# Case study: a nanobody against an L7ae-like ribosomal protein

The target is a 50S ribosomal protein L7ae-like protein from Clostridia: MQPDLQDVQFFVGLKQSTEAIKNGTAKKAYIANDADDHIRLPFVALCNEKGVPLEFCETKEKLGKDFGISVCAACAVILK

The starting binder is a 112-residue nanobody: EVQLVESGGGLVQAGGSLRLSCVASGITSSLDWMAWYRQPPGNERDWVATIVDSLKVYADSVKGRFTVSRDNAKNTLYLQMNSLEPEDTATYYCWDFWGDIWGQGTLVTVSS

This is the structural model for those sequences.
Amino acid sequence: MQPDLQDVQFFVGLKQSTEAIKNGTAKKAYIANDADDHIRLPFVALCNEKGVPLEFCETKEKLGKDFGISVCAACAVILK
Amino acid sequence: EVQLVESGGGLVQAGGSLRLSCVASGITSSLDWMAWYRQPPGNERDWVATIVDSLKVYADSVKGRFTVSRDNAKNTLYLQMNSLEPEDTATYYCWDFWGDIWGQGTLVTVSS
Repeated sequence: MQPDLQDVQFFVGLKQSTEAIKNGTAKKAYIANDADDHIRLPFVALCNEKGVPLEFCETKEKLGKDFGISVCAACAVILK
Repeated sequence: EVQLVESGGGLVQAGGSLRLSCVASGITSSLDWMAWYRQPPGNERDWVATIVDSLKVYADSVKGRFTVSRDNAKNTLYLQMNSLEPEDTATYYCWDFWGDIWGQGTLVTVSS
């Protein structure tokens, strides 16, 4: 169901998501609960530091599917 | 292009301390996301700590014992390792996120 991606710009993946969070263009971030600690923990900490709302998704598979890609994704953001 | 060189490894007794250094050189665009990893003998590379700007994040196994820091004037990343245990024996690598560049590693051996 969510996110609703119609008419919404977004990035999938750690590098683009991180850049958007750091430069203030991320509206909301998503992180998979089963993402590896070396990705998940710094990503969660960064979102908290920058004040970006964060939603935890059950798995990388579901997060990828929700953003319309055929592969797993550890994280994603929607843009302002 | 960034080159990363680790140093400061060596043999230390359990309970001891070491400080590792990772010097970045070459053409760099950003070093704001760097990390330490370690590879114990015969095992996979494990994440140790990450620094993003001033934000510091640690693996549970080292929290409270290790401290990551950075000196931007020297383009150097540090890992202060205290209260070392034999389980900390590994080759320690630094890593630049944006360039996906690894150093060659520095060996730390902790004897019981």

The site is a helical surface where target Leu14, Leu41, Pro42, Ala45 and Leu46 offer nonpolar contact among charged residues such as Lys15, Lys22 and Glu49. The nanobody meets it with all three CDR loops and with framework residues Tyr37 and Trp47. Residues are numbered sequentially along each chain, without an antibody numbering scheme.

All structures and outcomes here are computed, and none has been measured experimentally. Each design mutates the running best, initially the starting nanobody, and is compared with it.

## L55V/W98K

The L55V/W98K variant is predicted to keep its affinity, and the running best stands. In CDR2, Val55 retains target Ala45 and trades Leu46 for Glu49. In CDR3, Lys98 loses tryptophan's packing against target Lys15 and Glu19 but keeps the hydrogen bond to Lys15, which runs through the backbone. Binder Asp53 switches its salt bridge from target Lys22 to Lys50.

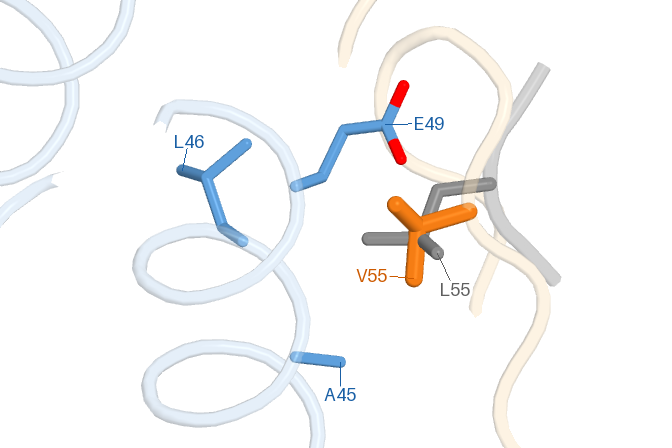
L55V beside target Ala45, Leu46 and Glu49, with the old side chain gray, the new one orange and target residues blue. Throughout, dashed lines are the polar contacts of just the one model drawn; some don't hold up in repeat predictions, and the text doesn't count them.

## W33Q/F97Y

For W33Q/F97Y, the predicted strength of binding shrinks sharply. Trp33 of CDR1 had covered target Leu14, Thr18 and Pro42, while Phe97 of CDR3 lay against Leu14 and Lys15. The variant cannot be placed reliably. Making both neighbors of Leu14 more polar may be costly, but their effects are inseparable here.

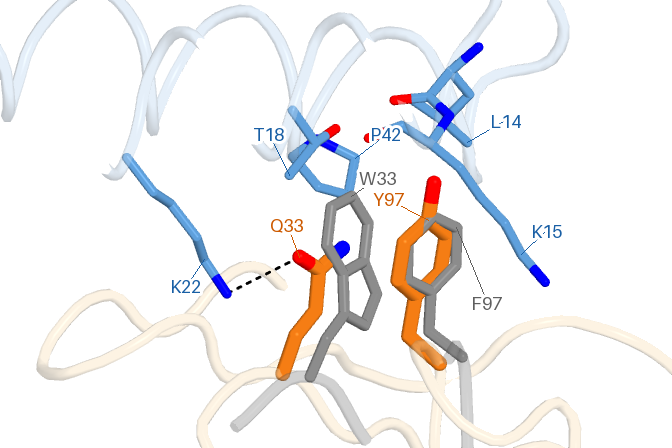
W33Q and F97Y with target Leu14, Lys15, Thr18, Lys22 and Pro42.

## D32L/V57L

Per the model, D32L/V57L probably lowers affinity greatly. Leucine cannot reproduce the salt bridge from Asp32 in CDR1 to target Lys22, and it adds bulk where Val57 in CDR2 rested on target Leu41. With no dependable pose, either mutation could be responsible.

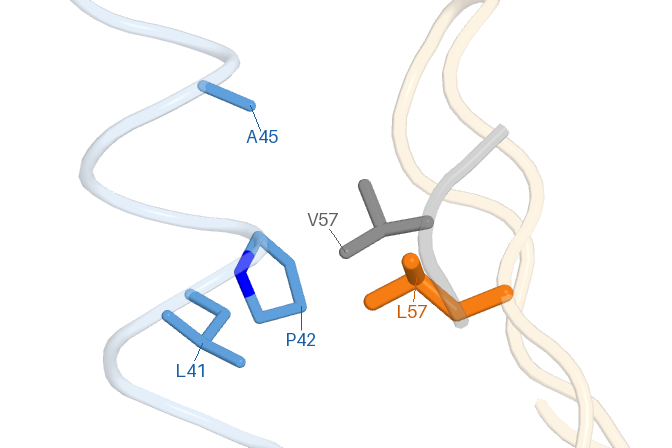
V57L near target Leu41, Pro42 and Ala45.

## D32E/F97N

Consider D32E/F97N, which tends to worsen predicted binding. Glu32 keeps the charge that paired with target Lys22 but lengthens its reach, and Asn97 removes the ring beside target Leu14 and Lys15. The new contacts are too uncertain to read.

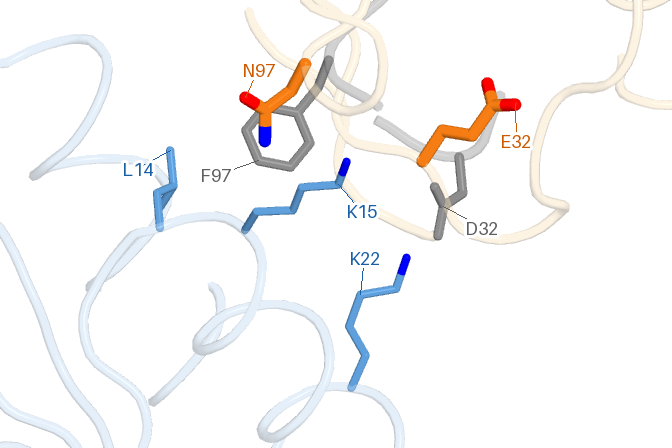
D32E and F97N with target Leu14, Lys15 and Lys22.

## W33Y/T50Q

With W33Y/T50Q, modelled target binding is diminished. Binder Trp33 and Thr50, in CDR2, both touched target Pro42. A smaller ring and a longer polar side chain may fit it less well, although no trustworthy pose emerges to show this.

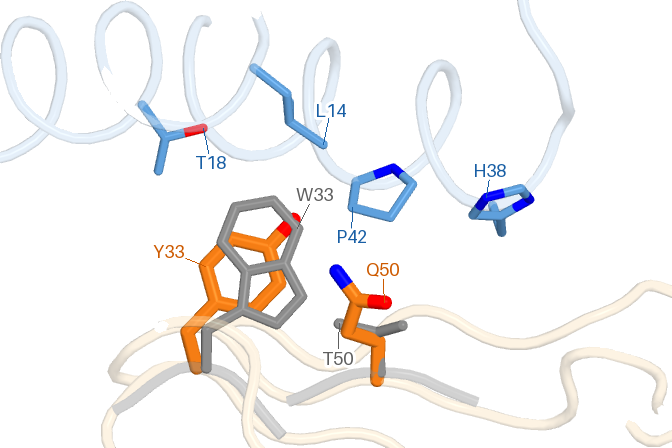
W33Y and T50Q with target Leu14, Thr18, His38 and Pro42.

## D53Q/L55W

If the binder undergoes D53Q/L55W, its complex is expected to form less readily. Gln53 removes a charge that paired with target Lys22, and Trp55 puts a large ring where leucine met target Ala45 and Leu46. The binder's placement becomes uncertain.

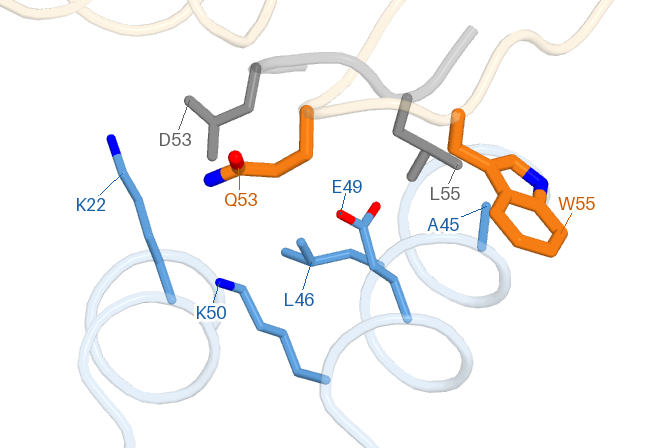
D53Q and L55W with target Lys22, Ala45, Leu46, Glu49 and Lys50.

## S29Y/V52L

The S29Y/V52L variant gains predicted affinity and becomes the running best. Val52 in CDR2 only grazed target Lys22 and Leu46, whereas the longer leucine settles against Leu46. Position 29 in CDR1 makes no steady contact before or after, and binder Trp33 loses target Pro42. The new nonpolar contact is the likelier source of the gain, though neither mutation is tested alone.

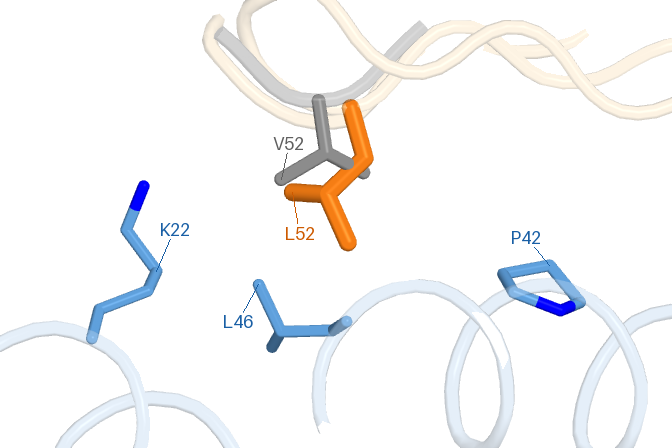
V52L near target Lys22, Pro42 and Leu46.

## W33N/V57D

For W33N/V57D, the computed strength of binding falls steeply, and no reliable pose remains. Asn33 removes the ring that covered target Leu14 and Thr18. Asp57 brings a charge to target Leu41 and Pro42, where it would probably shed water without finding a partner.

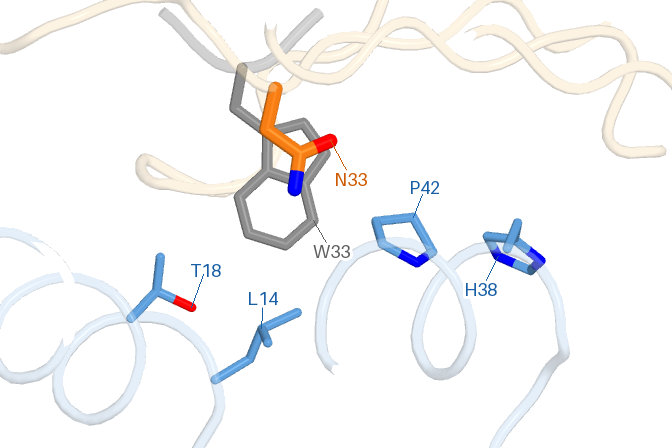
W33N near target Leu14, Thr18, His38 and Pro42.

## F97E

Per the model, F97E probably boosts affinity, and it is carried forward. Glu97 still touches target Leu14 but no longer packs against Lys15. Binder Trp33 regains Pro42, while Trp98 picks up Leu14 and releases Glu19. A negative charge near target Lys15 may help, but no salt bridge appears, so the contacts explain the gain only in part.

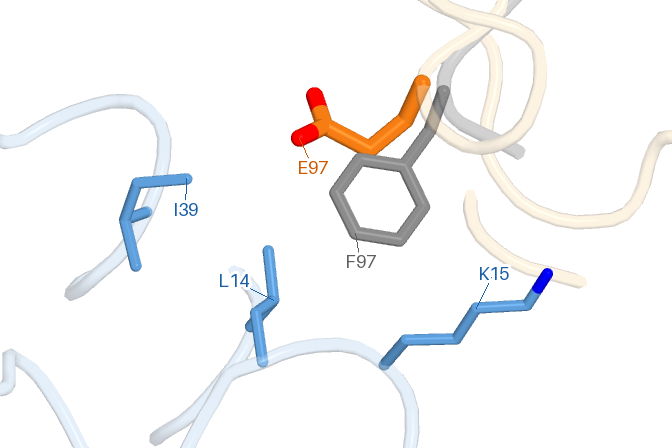
F97E near target Leu14, Lys15 and Ile39.

## L52K

Consider L52K, which greatly worsens predicted binding and leaves no dependable pose. Leu52 had packed against target Leu46. Lysine probably fails by bringing a positive charge to that nonpolar contact, close to target Lys22.

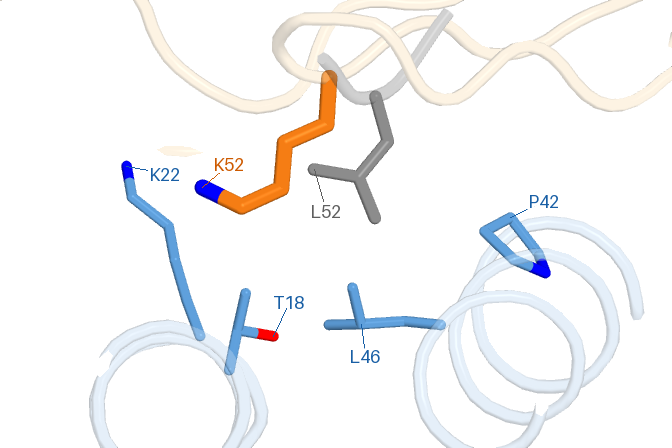
L52K near target Thr18, Lys22, Pro42 and Leu46.

## D53Q

With D53Q alone, modelled binding is diminished. Gln53 still lies against target Lys22, but a neutral amide cannot form aspartate's salt bridge. The charge therefore appears to matter more than mere contact.

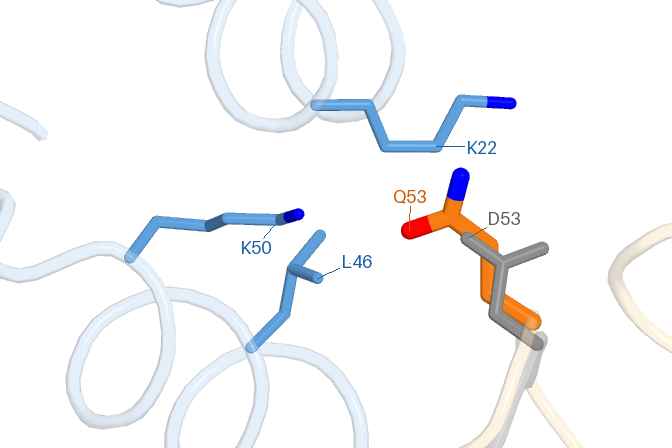
D53Q near target Lys22, Leu46 and Lys50.

## D32T/L55I

If the binder undergoes D32T/L55I, its complex is expected to form less readily. Thr32 replaces the salt bridge to target Lys22 with a hydrogen bond and packing. Ile55 touches target Ala45, Leu46 and Glu49 just as leucine did, which makes the lost charge the more plausible cause.

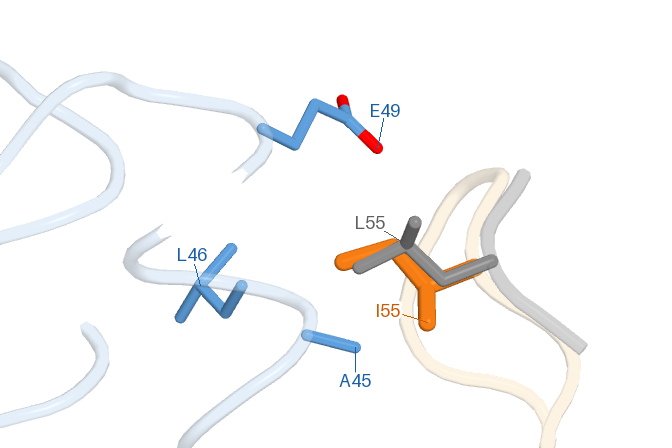
L55I beside target Ala45, Leu46 and Glu49.

## L55K

The L55K variant loses much of its predicted affinity and cannot be placed reliably. Lysine might have paired with target Glu49, but Leu55 also covered Ala45 and Leu46. This position seems to need a nonpolar side chain more than a complementary charge.

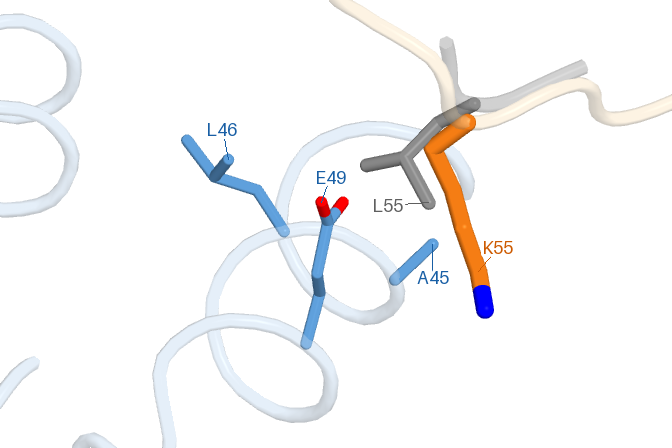
L55K beside target Ala45, Leu46 and Glu49.

## L55V/G99R

For L55V/G99R, the predicted strength of binding grows, giving a new running best. Val55 keeps target Ala45 and Glu49 and releases Leu46, while position 99 in CDR3 has no steady contact as glycine or arginine.

Elsewhere, binder Asp53 adds a salt bridge to target Lys50, Leu52 reaches Thr18, and Trp33 exchanges Pro42 for Lys15. Binder Glu97 and Trp98 draw away from Leu14. The Lys50 bridge also appeared with L55V/W98K, hinting that valine permits it, but neither mutation can claim the gain alone.

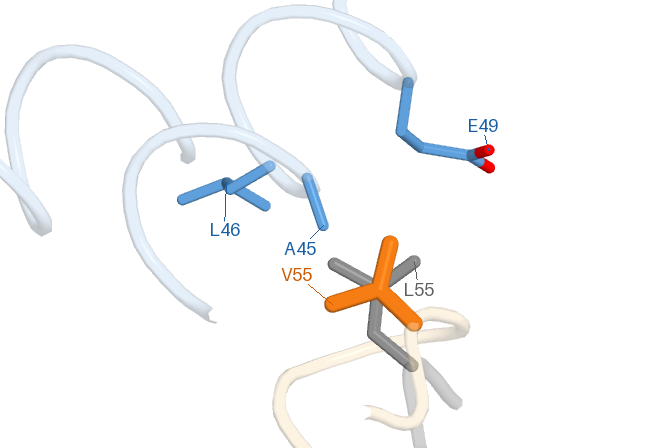
L55V beside target Ala45, Leu46 and Glu49.

## V57I/E97Q

Per the model, V57I/E97Q probably lowers affinity greatly. Ile57 keeps target Leu41 and Pro42, and Gln97, like the glutamate, only brushes the target. However, binder Trp33 slides from target Lys15 and Thr18 toward Ile39 and Pro42, and Trp47 loses target Asp37. Either added bulk or lost charge could drive this shift.

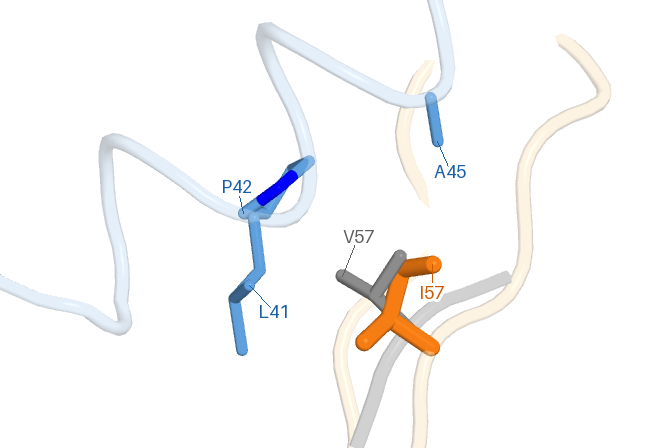
V57I near target Leu41, Pro42 and Ala45.

## D32E/S54N

Consider D32E/S54N, which markedly worsens predicted binding. Glu32 preserves the salt bridge to target Lys22, but Asn54 in CDR2 loses serine's hydrogen bond to target Glu49. Binder Asp100 also loses a salt bridge to target Lys15, and Trp33 leaves that lysine. These polar contacts seem sensitive to side-chain length.

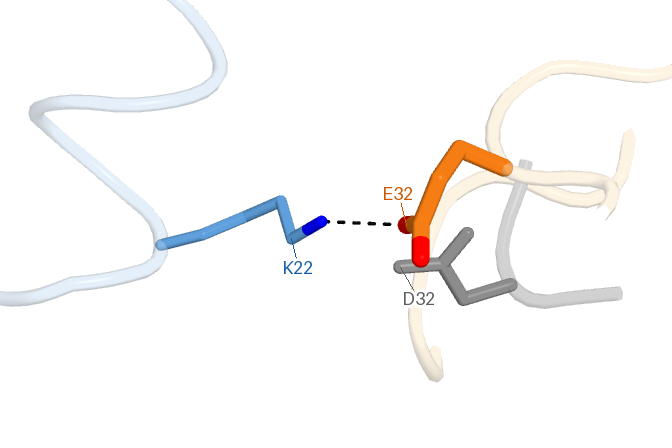
D32E beside target Lys22.

## E97Y/R99G

With E97Y/R99G, modelled binding is greatly diminished. Tyr97 packs against target Leu14 and Ile39, and Gly99, like arginine, makes no steady contact. Yet binder Trp33 and Asp100 both let go of target Lys15, and Trp98 leaves Glu19 while gaining Thr18. The new packing apparently cannot offset this rearrangement.

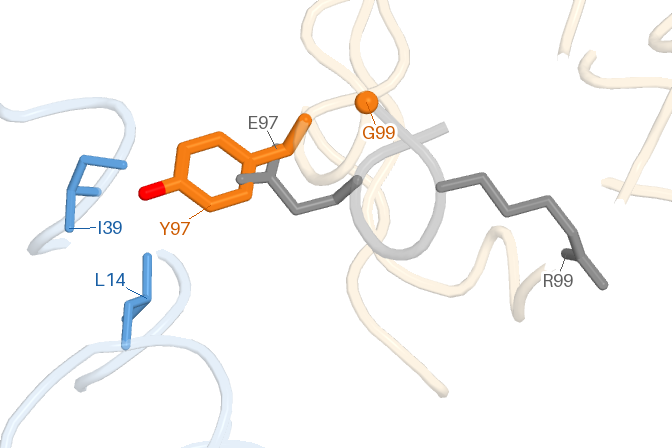
E97Y and R99G with target Leu14 and Ile39.

## T28I/W33Y

If the binder undergoes T28I/W33Y, its complex is expected to form about as readily, so the running best is unchanged. Position 28 in CDR1 makes no steady contact either way. Tyr33 keeps target Thr18 but gives up Leu14 and Lys15, while binder Trp98 gains Thr18. A smaller aromatic ring seems tolerable in this setting.

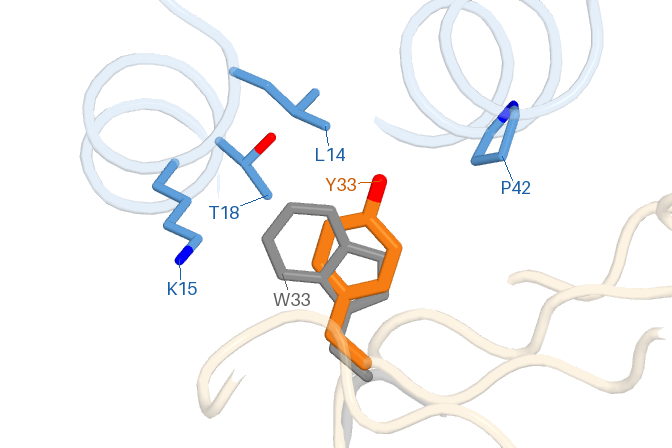
W33Y near target Leu14, Lys15, Thr18 and Pro42.

## W33Y/S54T

The W33Y/S54T variant loses predicted affinity. Tyr33 again keeps only target Thr18. Thr54 retains a hydroxyl but loses the hydrogen bond to target Glu49, and binder Asp100 loses its bridge to Lys15, although Val55 gains Leu46. Since W33Y was tolerated alongside T28I, suspicion falls on threonine's added methyl group.

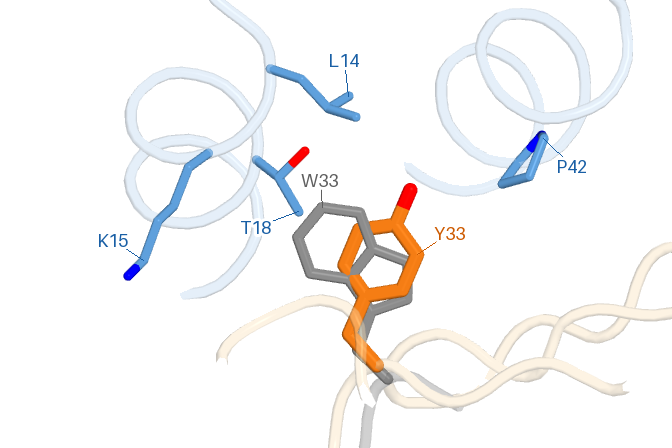
W33Y near target Leu14, Lys15, Thr18 and Pro42.

## The resulting nanobody

The best design overall carries S29Y/V52L/L55V/F97E/G99R. Its interface is predicted with confidence and is far better than that of the starting nanobody.

Its sequence is: EVQLVESGGGLVQAGGSLRLSCVASGITYSLDWMAWYRQPPGNERDWVATILDSVKVYADSVKGRFTVSRDNAKNTLYLQMNSLEPEDTATYYCWDEWRDIWGQGTLVTVSS

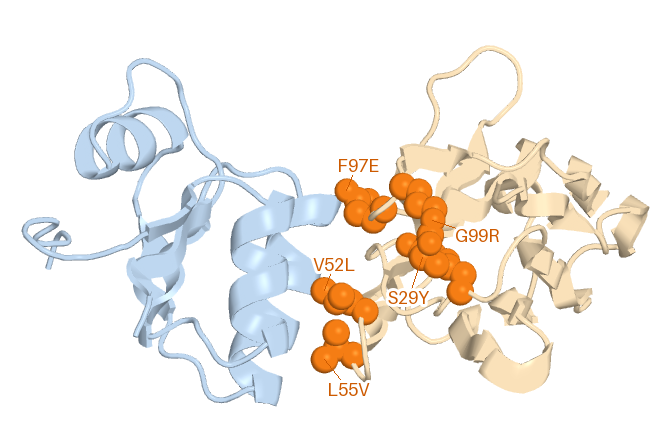
The final complex, with the target pale blue, the binder pale orange and side chains that differ from the start as orange spheres.

## What this target wants

The predictions favor acidic binder residues facing the target's lysines: Asp32 and Asp53 at Lys22, Asp53 also at Lys50, and Asp100 at Lys15. They also favor glutamate at binder position 97, despite its scant contact, and a small serine at 54 to hydrogen-bond with target Glu49.

The favored nonpolar contacts are modest in size: binder Leu52 on target Thr18 and Leu46, Val55 on Ala45, and Val57 on Leu41 and Pro42. Position 33 appears to need an aromatic ring, with tryptophan covering more than tyrosine. Binder Trp98 lies along target Lys15, Glu19 and Lys22, Thr50 rests on Pro42, and framework Tyr37 and Trp47, never varied, hold target His38.

The predictions argue most directly against lysine at binder positions 52 or 55 and against replacing Asp53 with a neutral amide. From paired mutations, they also caution against removing the charge at 32 or the ring at 33, and against enlarging residues 54 or 57.